The target is Tubulin-specific chaperone A, from Tuberaceae: MDRIQTSAQLLAELTQYQQAYKALAKRIETKLGRHEEDARGVRYTAEQIAYRAEMLKHVLEPMYGELHGLGAKVEKMEREFRDLEAAEALLSLRGGSQ

The starting antibody Fv, numbered sequentially along each chain: VH: EVQLVESGGGLVQPGGSLRLSCAASGFTFSLYGMNWVRQAPGKGLEWVANINGDGRYIYYVDSVRGRFTISRDNAKNSLYLQMNSLRAEDTAVYYCARRSYYTYGPYGSAFNYWGQGTLVTVSS VL: DIQMTQSPSTLSASVGDRVTITCRASQSIFIYLAWYQQKPRKAPKLLIYKADDLKSGVPSRFSGSGSGTEFTLTISSLQPDDFATYYCQQYRSPSTTFGGGTKVEIK

Predicted complex (target, then binder):
């Protein structure tokens, strides 16, 4: 479906994307946490620390790009939902007299 | 274990200068943006400055821009705040704070680790 | 510049009460909102980030809600350890701002 017809339909899609956004954010946090945990008790040289950090950045950069794209989509959908919900409320006030 | 320890606070006259330091340990320092946050006695929290992990993005609150300089030395796991032209209203406890997760570019973050703070008093 | 308006500034409550604190942003910050607890002479402690995501180790009686411009911190059943000052923080941009704080006092 290329467009949303009702606020209820839009809310269902929005919820799915919100869950995807939160899941991706959590995966990024998990990768950071594992990186720090894998380093616990290990004495790396300055060169090794820099290398490990650079390798992690290469993994995270595309994930963070995806996260920003997802965030922008969710934010747009939240505005659309609020606008549609407000329009439906106005129609309900008028429609109560028809 | 993540630790942040501030130092360099003290008493200074108006117009004077002071350099704060924050020693970081227990995490890969270069991956995380760092911040200074201050709190005047009996007042709320005020963010002061931010520097990202590689130092490319630096931001200041308007009241300190041109007077304060945030910097970091990733080889020494250290964050700094050079404070020049100090004013009475700069009197506060200064905290260093670490971002809650990796981000790069001009984005913000919550602060999940804080130091104990160091007191700066600007008084005649 | 994104202003955060936090209310109330002071709140008196008893152990067991449901406590609600609100923050309003001057423009949309999506979900980039954190809540902090601060006790006297101590550094702030992160409770919630991304508006509703509870930091590990924070008791489940704390919860957050909101997106856009309106946000709420709720303590479902206030405990003695919860008497403190609470701050919200917008972090939509690196030039982050805090709310003015809410002091939760014993009634």
């Amino acid at each position: 479906m290329d467009r949303i017809q009702t606020s209820a339909q839009l809310l269902a899609e929005l919820t799915q994307y919100q869950q995807a956004y939160k899941a991706l954010a959590k995966r990024i946090e998990t990768k950071l946490g594992r990186h720090e945990e894998d380093a616990r008790g290990v004495r790396y040289t300055a060169e090794q620390i820099a290398y490990r950090a650079e390798m992690l950045k290469h993994v995270l950069e595309p994930m963070y790009g995806e996260l920003h794209g997802l965030g922008a989509k969710v934010e747009k959908m939240e505005r659309e939902f609020r606008d549609l919900e407000a329009a439906e409320a106005l129609l309900s006030l008028r429609g109560g007299s028809q | 274990e993540v630790q942040l320890v501030e130092s360099g606070g003290g008493l200074v006259q108006p117009g004077g200068s002071l350099r704060l330091s924050c020693a970081a340990s227990g995490f890969t320092f270069s991956l995380y943006g760092m911040n200074w946050v201050r709190q005047a006695p009996g007042k709320g929290l005020e963010w002061v400055a931010n520097i990202n992990g590689d130092g490319r993005y630096i931001y200041y609150v308007d009241s300190v821009r041109g007077r304060f300089t945030i910097s970091r030395d990733n080889a020494k796991n250290s964050l700094y705040l050079q404070m020049n032209s100090l004013r009475a209203e700069d009197t506060a406890v200064y905290y260093c704070a670490r971002r809650s997760y990796y981000t790069y570019g001009p984005y913000g973050s919550a602060f999940n680790y804080w130091g104990q703070g160091t007191l700066v008093t600007v008084s005649s | 510049d994104i202003q955060m308006t936090q209310s109330p500034s002071t709140l008196s409550a008893s152990v067991g009460d449901r406590v609600t604190i609100t923050c309003r942003a001057s423009q949309s910050i999506f979900i980039y909102l954190a809540w902090y607890q601060q006790k006297p002479r101590k550094a702030p402690k992160l409770l919630i980030y991304k508006a509703d995501d509870l930091k590990s180790g924070v008791p489940s009686r704390f919860s957050g809600s909101g997106s856009g411009t309106e946000f709420t911190l709720t303590i479902s059943s206030l405990q003695p350890d919860d008497f403190a000052t609470y701050y919200c923080q917008q972090y939509r941009s690196p030039s982050t701002t805090f709310g003015g704080g809410t002091k939760v006092e014993i009634k």

All structures and binding outcomes here are computed predictions, not measurements.

What happens with heavy T28Y in CDR-H1 and light S28L in CDR-L1?

The pair ranks better than the start and becomes the working design. Heavy T28 touched target H35 and E36. The larger tyrosine keeps both, hydrogen-bonds to target H35 and R52, and extends over I49, A53 and L56. Light S28 only grazed target E75, whereas leucine rests against E78 and R82. Both replacements fill out the interface, so either could be responsible.

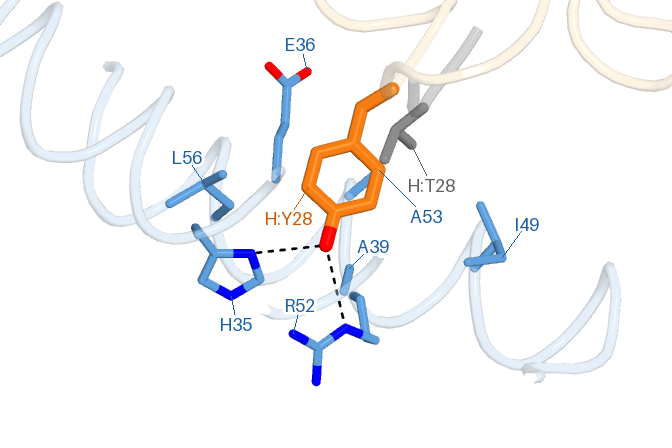
Heavy T28Y near target H35, E36, R52 and L56, with the old side chain gray, the new one orange and target residues blue. Here and below, any dashes link polar atoms that lie close in one sampled model; the discussion ignores those that don't recur across predictions.

How does heavy Y32N in CDR-H1 fare with light D53E in CDR-L2?

It scores far below the working design and is dropped. Heavy Y32 lay against target L32 and hydrogen-bonded to E36, while light D53 sat near the like charge of target E29. The variant has no reliable pose, but asparagine may be too short for those contacts, and glutamate would keep the repulsion.

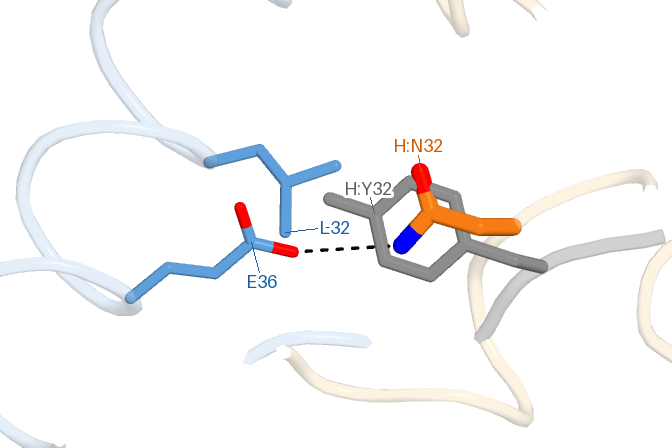
Heavy Y32N beside target L32 and E36.

What does light I31M do in CDR-L1?

It ranks worse, so isoleucine stays. Light I31 touched target Y21 and K22; methionine meets Q18 instead. The binder shifts, gaining some CDR-H3 contacts while losing those with target A53 and V74. Compact, branched isoleucine may seat this loop better than flexible methionine.

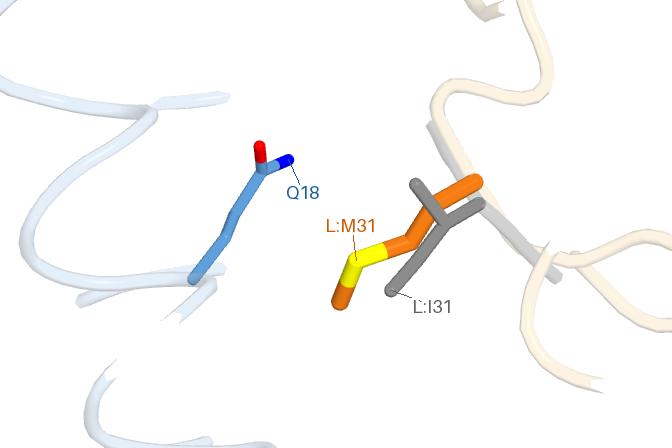
Light I31M near target Q18, with the old binder laid onto the new pose.

And light I31K, at the same position?

This comes out far behind in the prediction and is discarded. No dependable pose emerges. Lysine would put a positive charge where isoleucine met target Y21 and K22, so repulsion from K22 is a plausible cause.

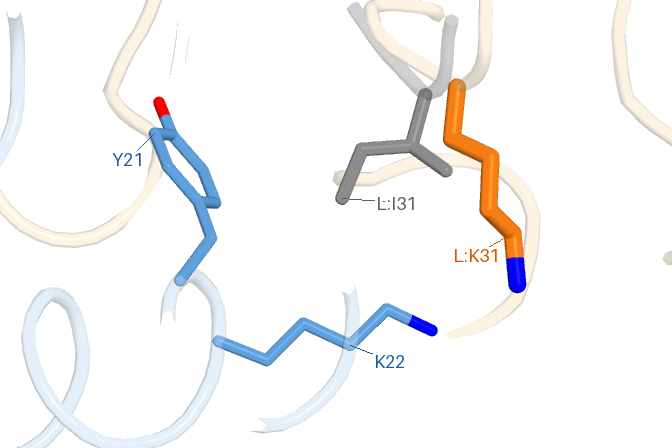
Light I31K laid onto the earlier pose, beside target Y21 and K22.

What comes of heavy T103G in CDR-H3 together with light L28S?

The trial scores about level with the working design, which is kept. Heavy T103 only brushed target Y64, and glycine makes no lasting contact. Serine gives up the packing of light L28 against target E78 and R82, while heavy Y102 and light F30 pick up contacts. Neither replaced side chain seems essential, though their effects could cancel.

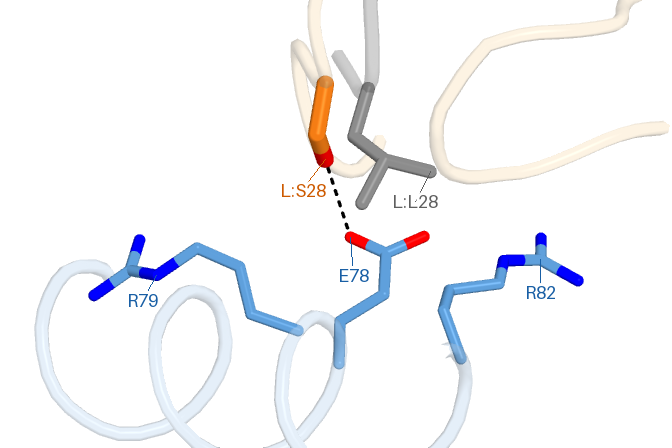
Light L28S near target E78, R79 and R82.

What if light L28S is paired with heavy L31F in CDR-H1?

The combination is computed to be unfavorable and is set aside. Heavy L31 fitted against target A53, L56 and K57. Phenylalanine loses A53 and adds target L32 and L60, while light S28 again only skims E78. Since the previous trial tolerated that serine, the bulky ring is the likelier cause, though it is not tested alone.

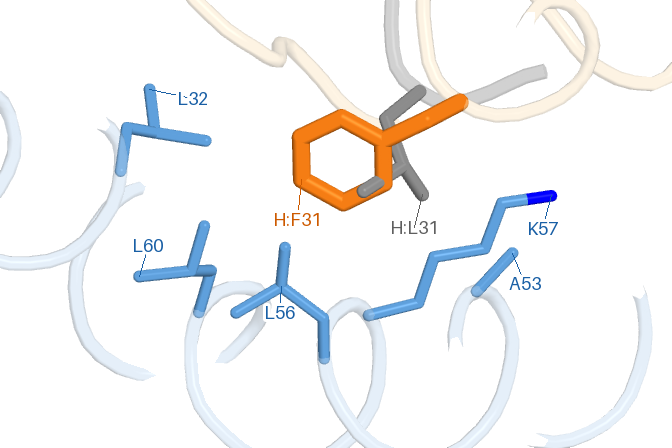
Heavy L31F among target L32, A53, L56, K57 and L60.

How does heavy L31S do alone?

It ranks far worse, and leucine remains. The binder can no longer be placed with confidence. A small, polar serine probably cannot cover the nonpolar patch formed by target A53, L56 and the carbon stem of K57.

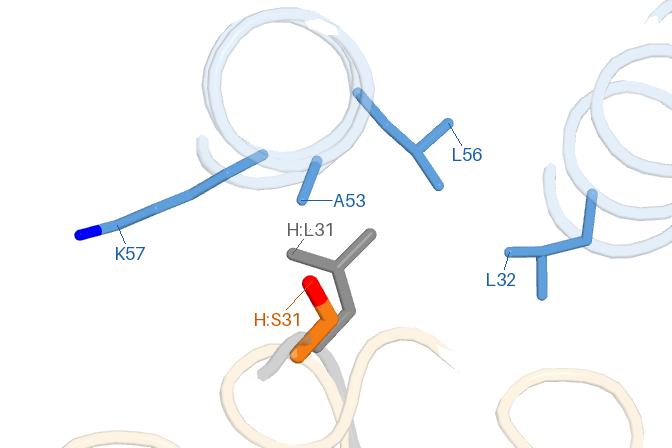
Heavy L31S beside target L32, A53, L56 and K57.

Where do heavy Y28M and, in CDR-L1, light Y32L leave the design?

They score far below the working design, and neither is kept. Heavy Y28 supplied broad packing and hydrogen bonds to target H35 and R52, and light Y32 lay against target Y21 and E75. Each replacement removes a ring and a hydroxyl. There is no trustworthy new pose, and the loss cannot be assigned to either.

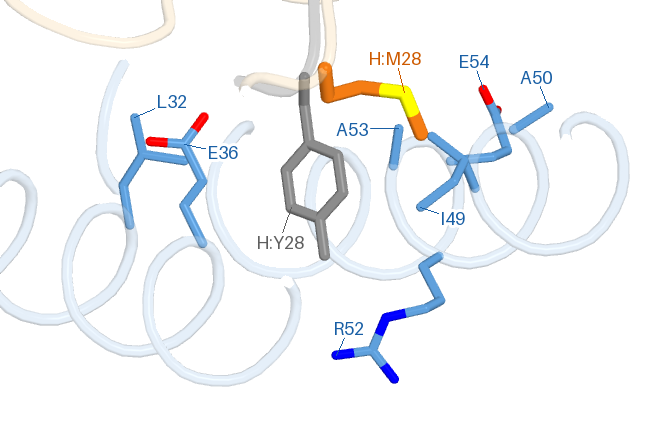
Heavy Y28M laid onto the earlier pose, near target E36, I49, R52 and A53.

What about heavy Y28T with light Y32F?

This pair ranks far worse, so both tyrosines stay. Its pose is uncertain. Threonine lacks the reach of heavy Y28, while phenylalanine removes only the hydroxyl of light Y32. The starting design had a defined interface with heavy T28, which casts some suspicion on the light-chain replacement.

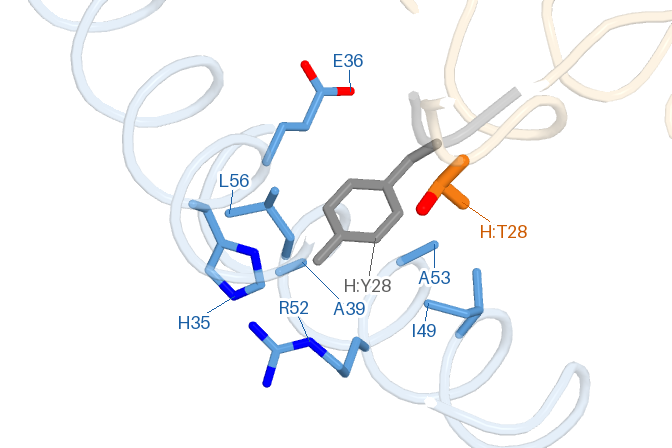
Heavy Y28T laid onto the earlier pose, near target H35, E36, R52 and L56.

What follows when light Y32F accompanies heavy Y107F in CDR-H3?

The result is computed to be strongly unfavorable and is not carried forward. Heavy Y107 touched target H68, and light Y32 touched target Y21 and E75; the variant finds no convincing pose. At least one hydroxyl seems to matter, but neither forms a hydrogen bond to the target in the working design, so the contacts do not explain why.

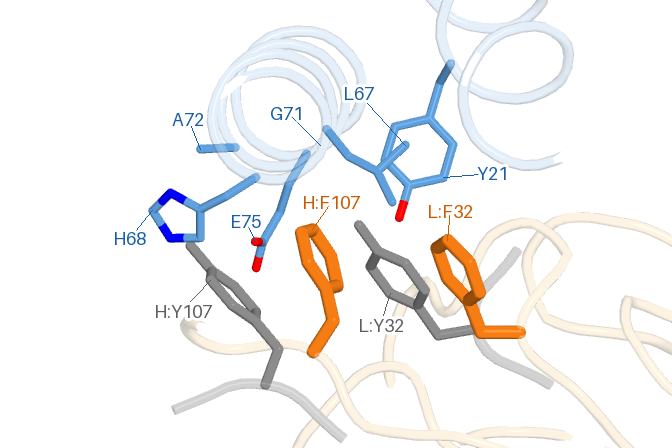
Heavy Y107F and light Y32F with target Y21, H68 and E75.

What is the effect of heavy Y32R?

It comes out far ahead in the prediction and becomes the working design. Tyrosine touched target L32 and hydrogen-bonded to E36. Arginine keeps the L32 contact and forms salt bridges with both target E29 and E36. Its long stem and positive tip appear well matched to a leucine flanked by acids along one helix face. The pose also shifts: heavy F27 reaches target E36, heavy L31 reaches target L32, and heavy Y102 hydrogen-bonds to target H68 as heavy Y107 leaves it.

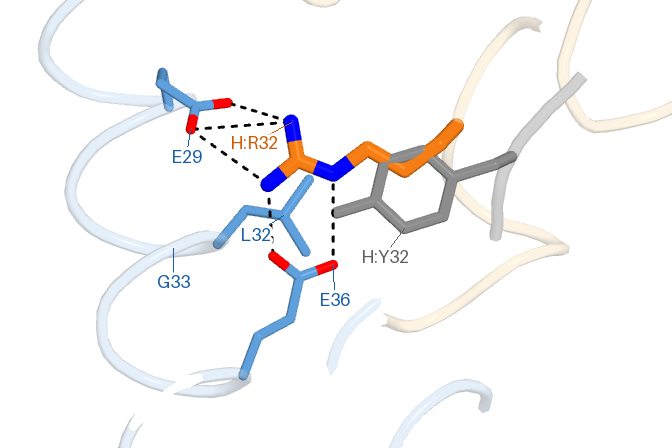
Heavy Y32R beside target E29, L32, G33 and E36.

How does heavy R32A compare?

It scores far below the working design, so arginine is retained. Alanine holds no stable contact, both salt bridges vanish, and the binder moves. Together with the asparagine trial, this suggests that the position needs reach, which tyrosine offers, and benefits further from positive charge.

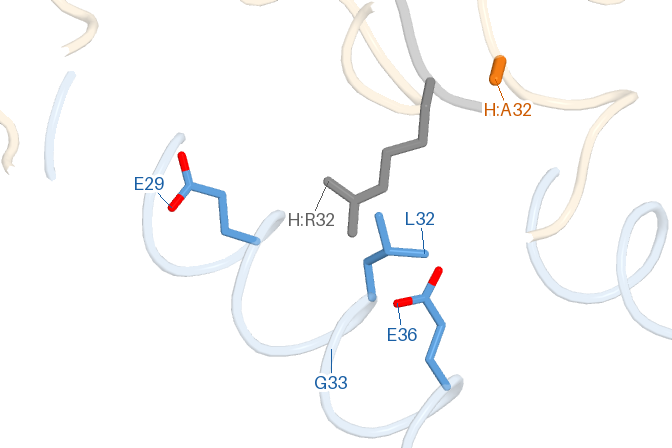
Heavy R32A beside target E29, L32, G33 and E36.

What does heavy G26Q change in CDR-H1?

The design ranks worse, and glycine stays. Glutamine preserves the backbone hydrogen bond to target R40 and adds packing against it, but heavy F27 loses touch with target E36. Glycine may allow a loop shape that is worth more than the added contact.

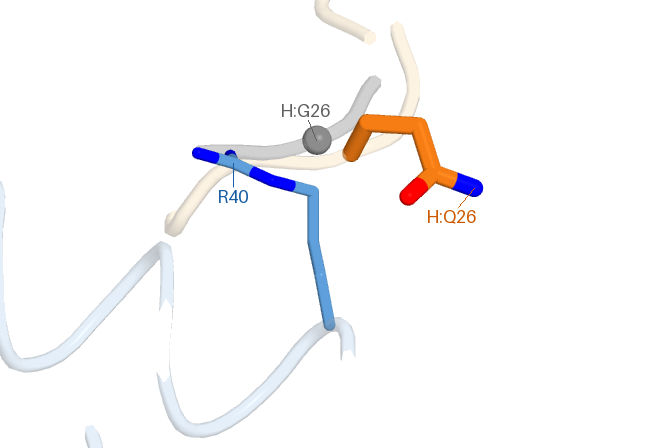
Heavy G26Q next to target R40.

How do heavy Y28K and, in CDR-H3, heavy Y102F fare together?

They fall far behind in the prediction and are dropped. No reliable pose is found. Lysine trades the well-surrounded ring of heavy Y28 for a positive charge near target R52. Heavy Y102 lay against target Y64, L67 and H68, and phenylalanine lacks the hydroxyl that presumably hydrogen-bonds to H68. Either replacement could account for the result.

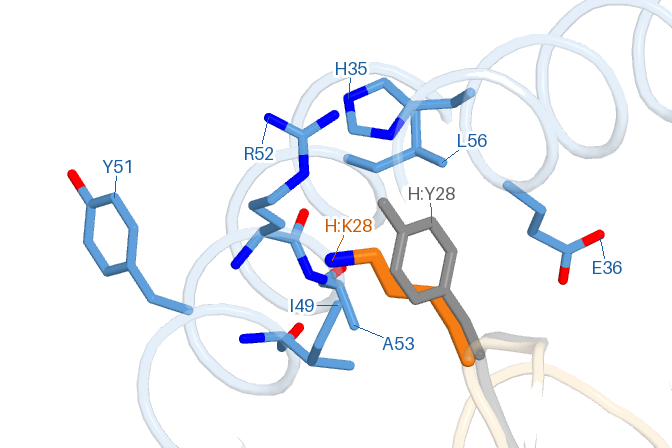
Heavy Y28K laid onto the earlier pose, near target H35, E36, R52 and L56.

What happens with light I31Q plus light R92H in CDR-L3?

The pair ranks far worse, leaving the working design unchanged. Glutamine loses the contact of light I31 with target K22. Light R92 formed salt bridges with target E75 and E78, despite the nearby positive R82; histidine makes just a hydrogen bond to E78. The pose shifts, and heavy Y101 takes over target Y64 and L67 from heavy Y102. Lost charge pairing may contribute, but the replacements are not tested separately.

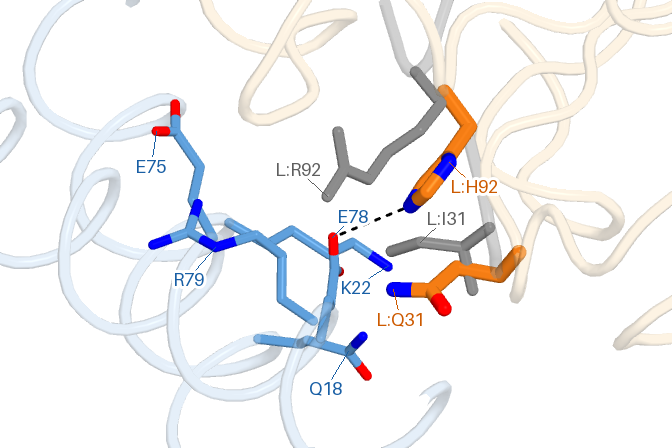
Light R92H and light I31Q with target Q18, K22, E75 and E78.

Which design is best overall?

It carries heavy T28Y, heavy Y32R and light S28L, ranks far better than the start, and has a confidently predicted interface. Its sequence is: VH: EVQLVESGGGLVQPGGSLRLSCAASGFYFSLRGMNWVRQAPGKGLEWVANINGDGRYIYYVDSVRGRFTISRDNAKNSLYLQMNSLRAEDTAVYYCARRSYYTYGPYGSAFNYWGQGTLVTVSS VL: DIQMTQSPSTLSASVGDRVTITCRASQLIFIYLAWYQQKPRKAPKLLIYKADDLKSGVPSRFSGSGSGTEFTLTISSLQPDDFATYYCQQYRSPSTTFGGGTKVEIK

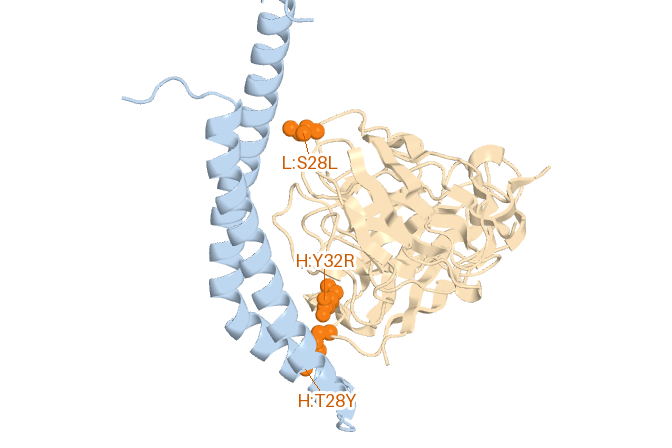
The final complex, with the target pale blue, the binder pale orange and side chains that differ from the start as orange spheres.

What does this target want from a binder?

The predictions most clearly favor a long, positive side chain at heavy 32, with arginine spanning target E29 and E36. Around it they favor leucine at heavy 31 against target A53, L56 and K57, glycine at heavy 26, and a branched, nonpolar isoleucine at light 31 beside target K22.

On evidence from paired replacements only, they also favor tyrosine at heavy 28 between target H35 and R52, and arginine at light 92 facing target E75 and E78. The same caveat applies to heavy Y102, heavy Y107 and light Y32, which in the final model combine packing with hydrogen bonds to target H68 or E78. Heavy 103 and light 28 appear more tolerant.

The predictions disfavor short side chains at heavy 32, serine and probably a bulky ring at heavy 31, glutamine at heavy 26, methionine or lysine at light 31, and the tested combinations that strip hydroxyls from interface tyrosines.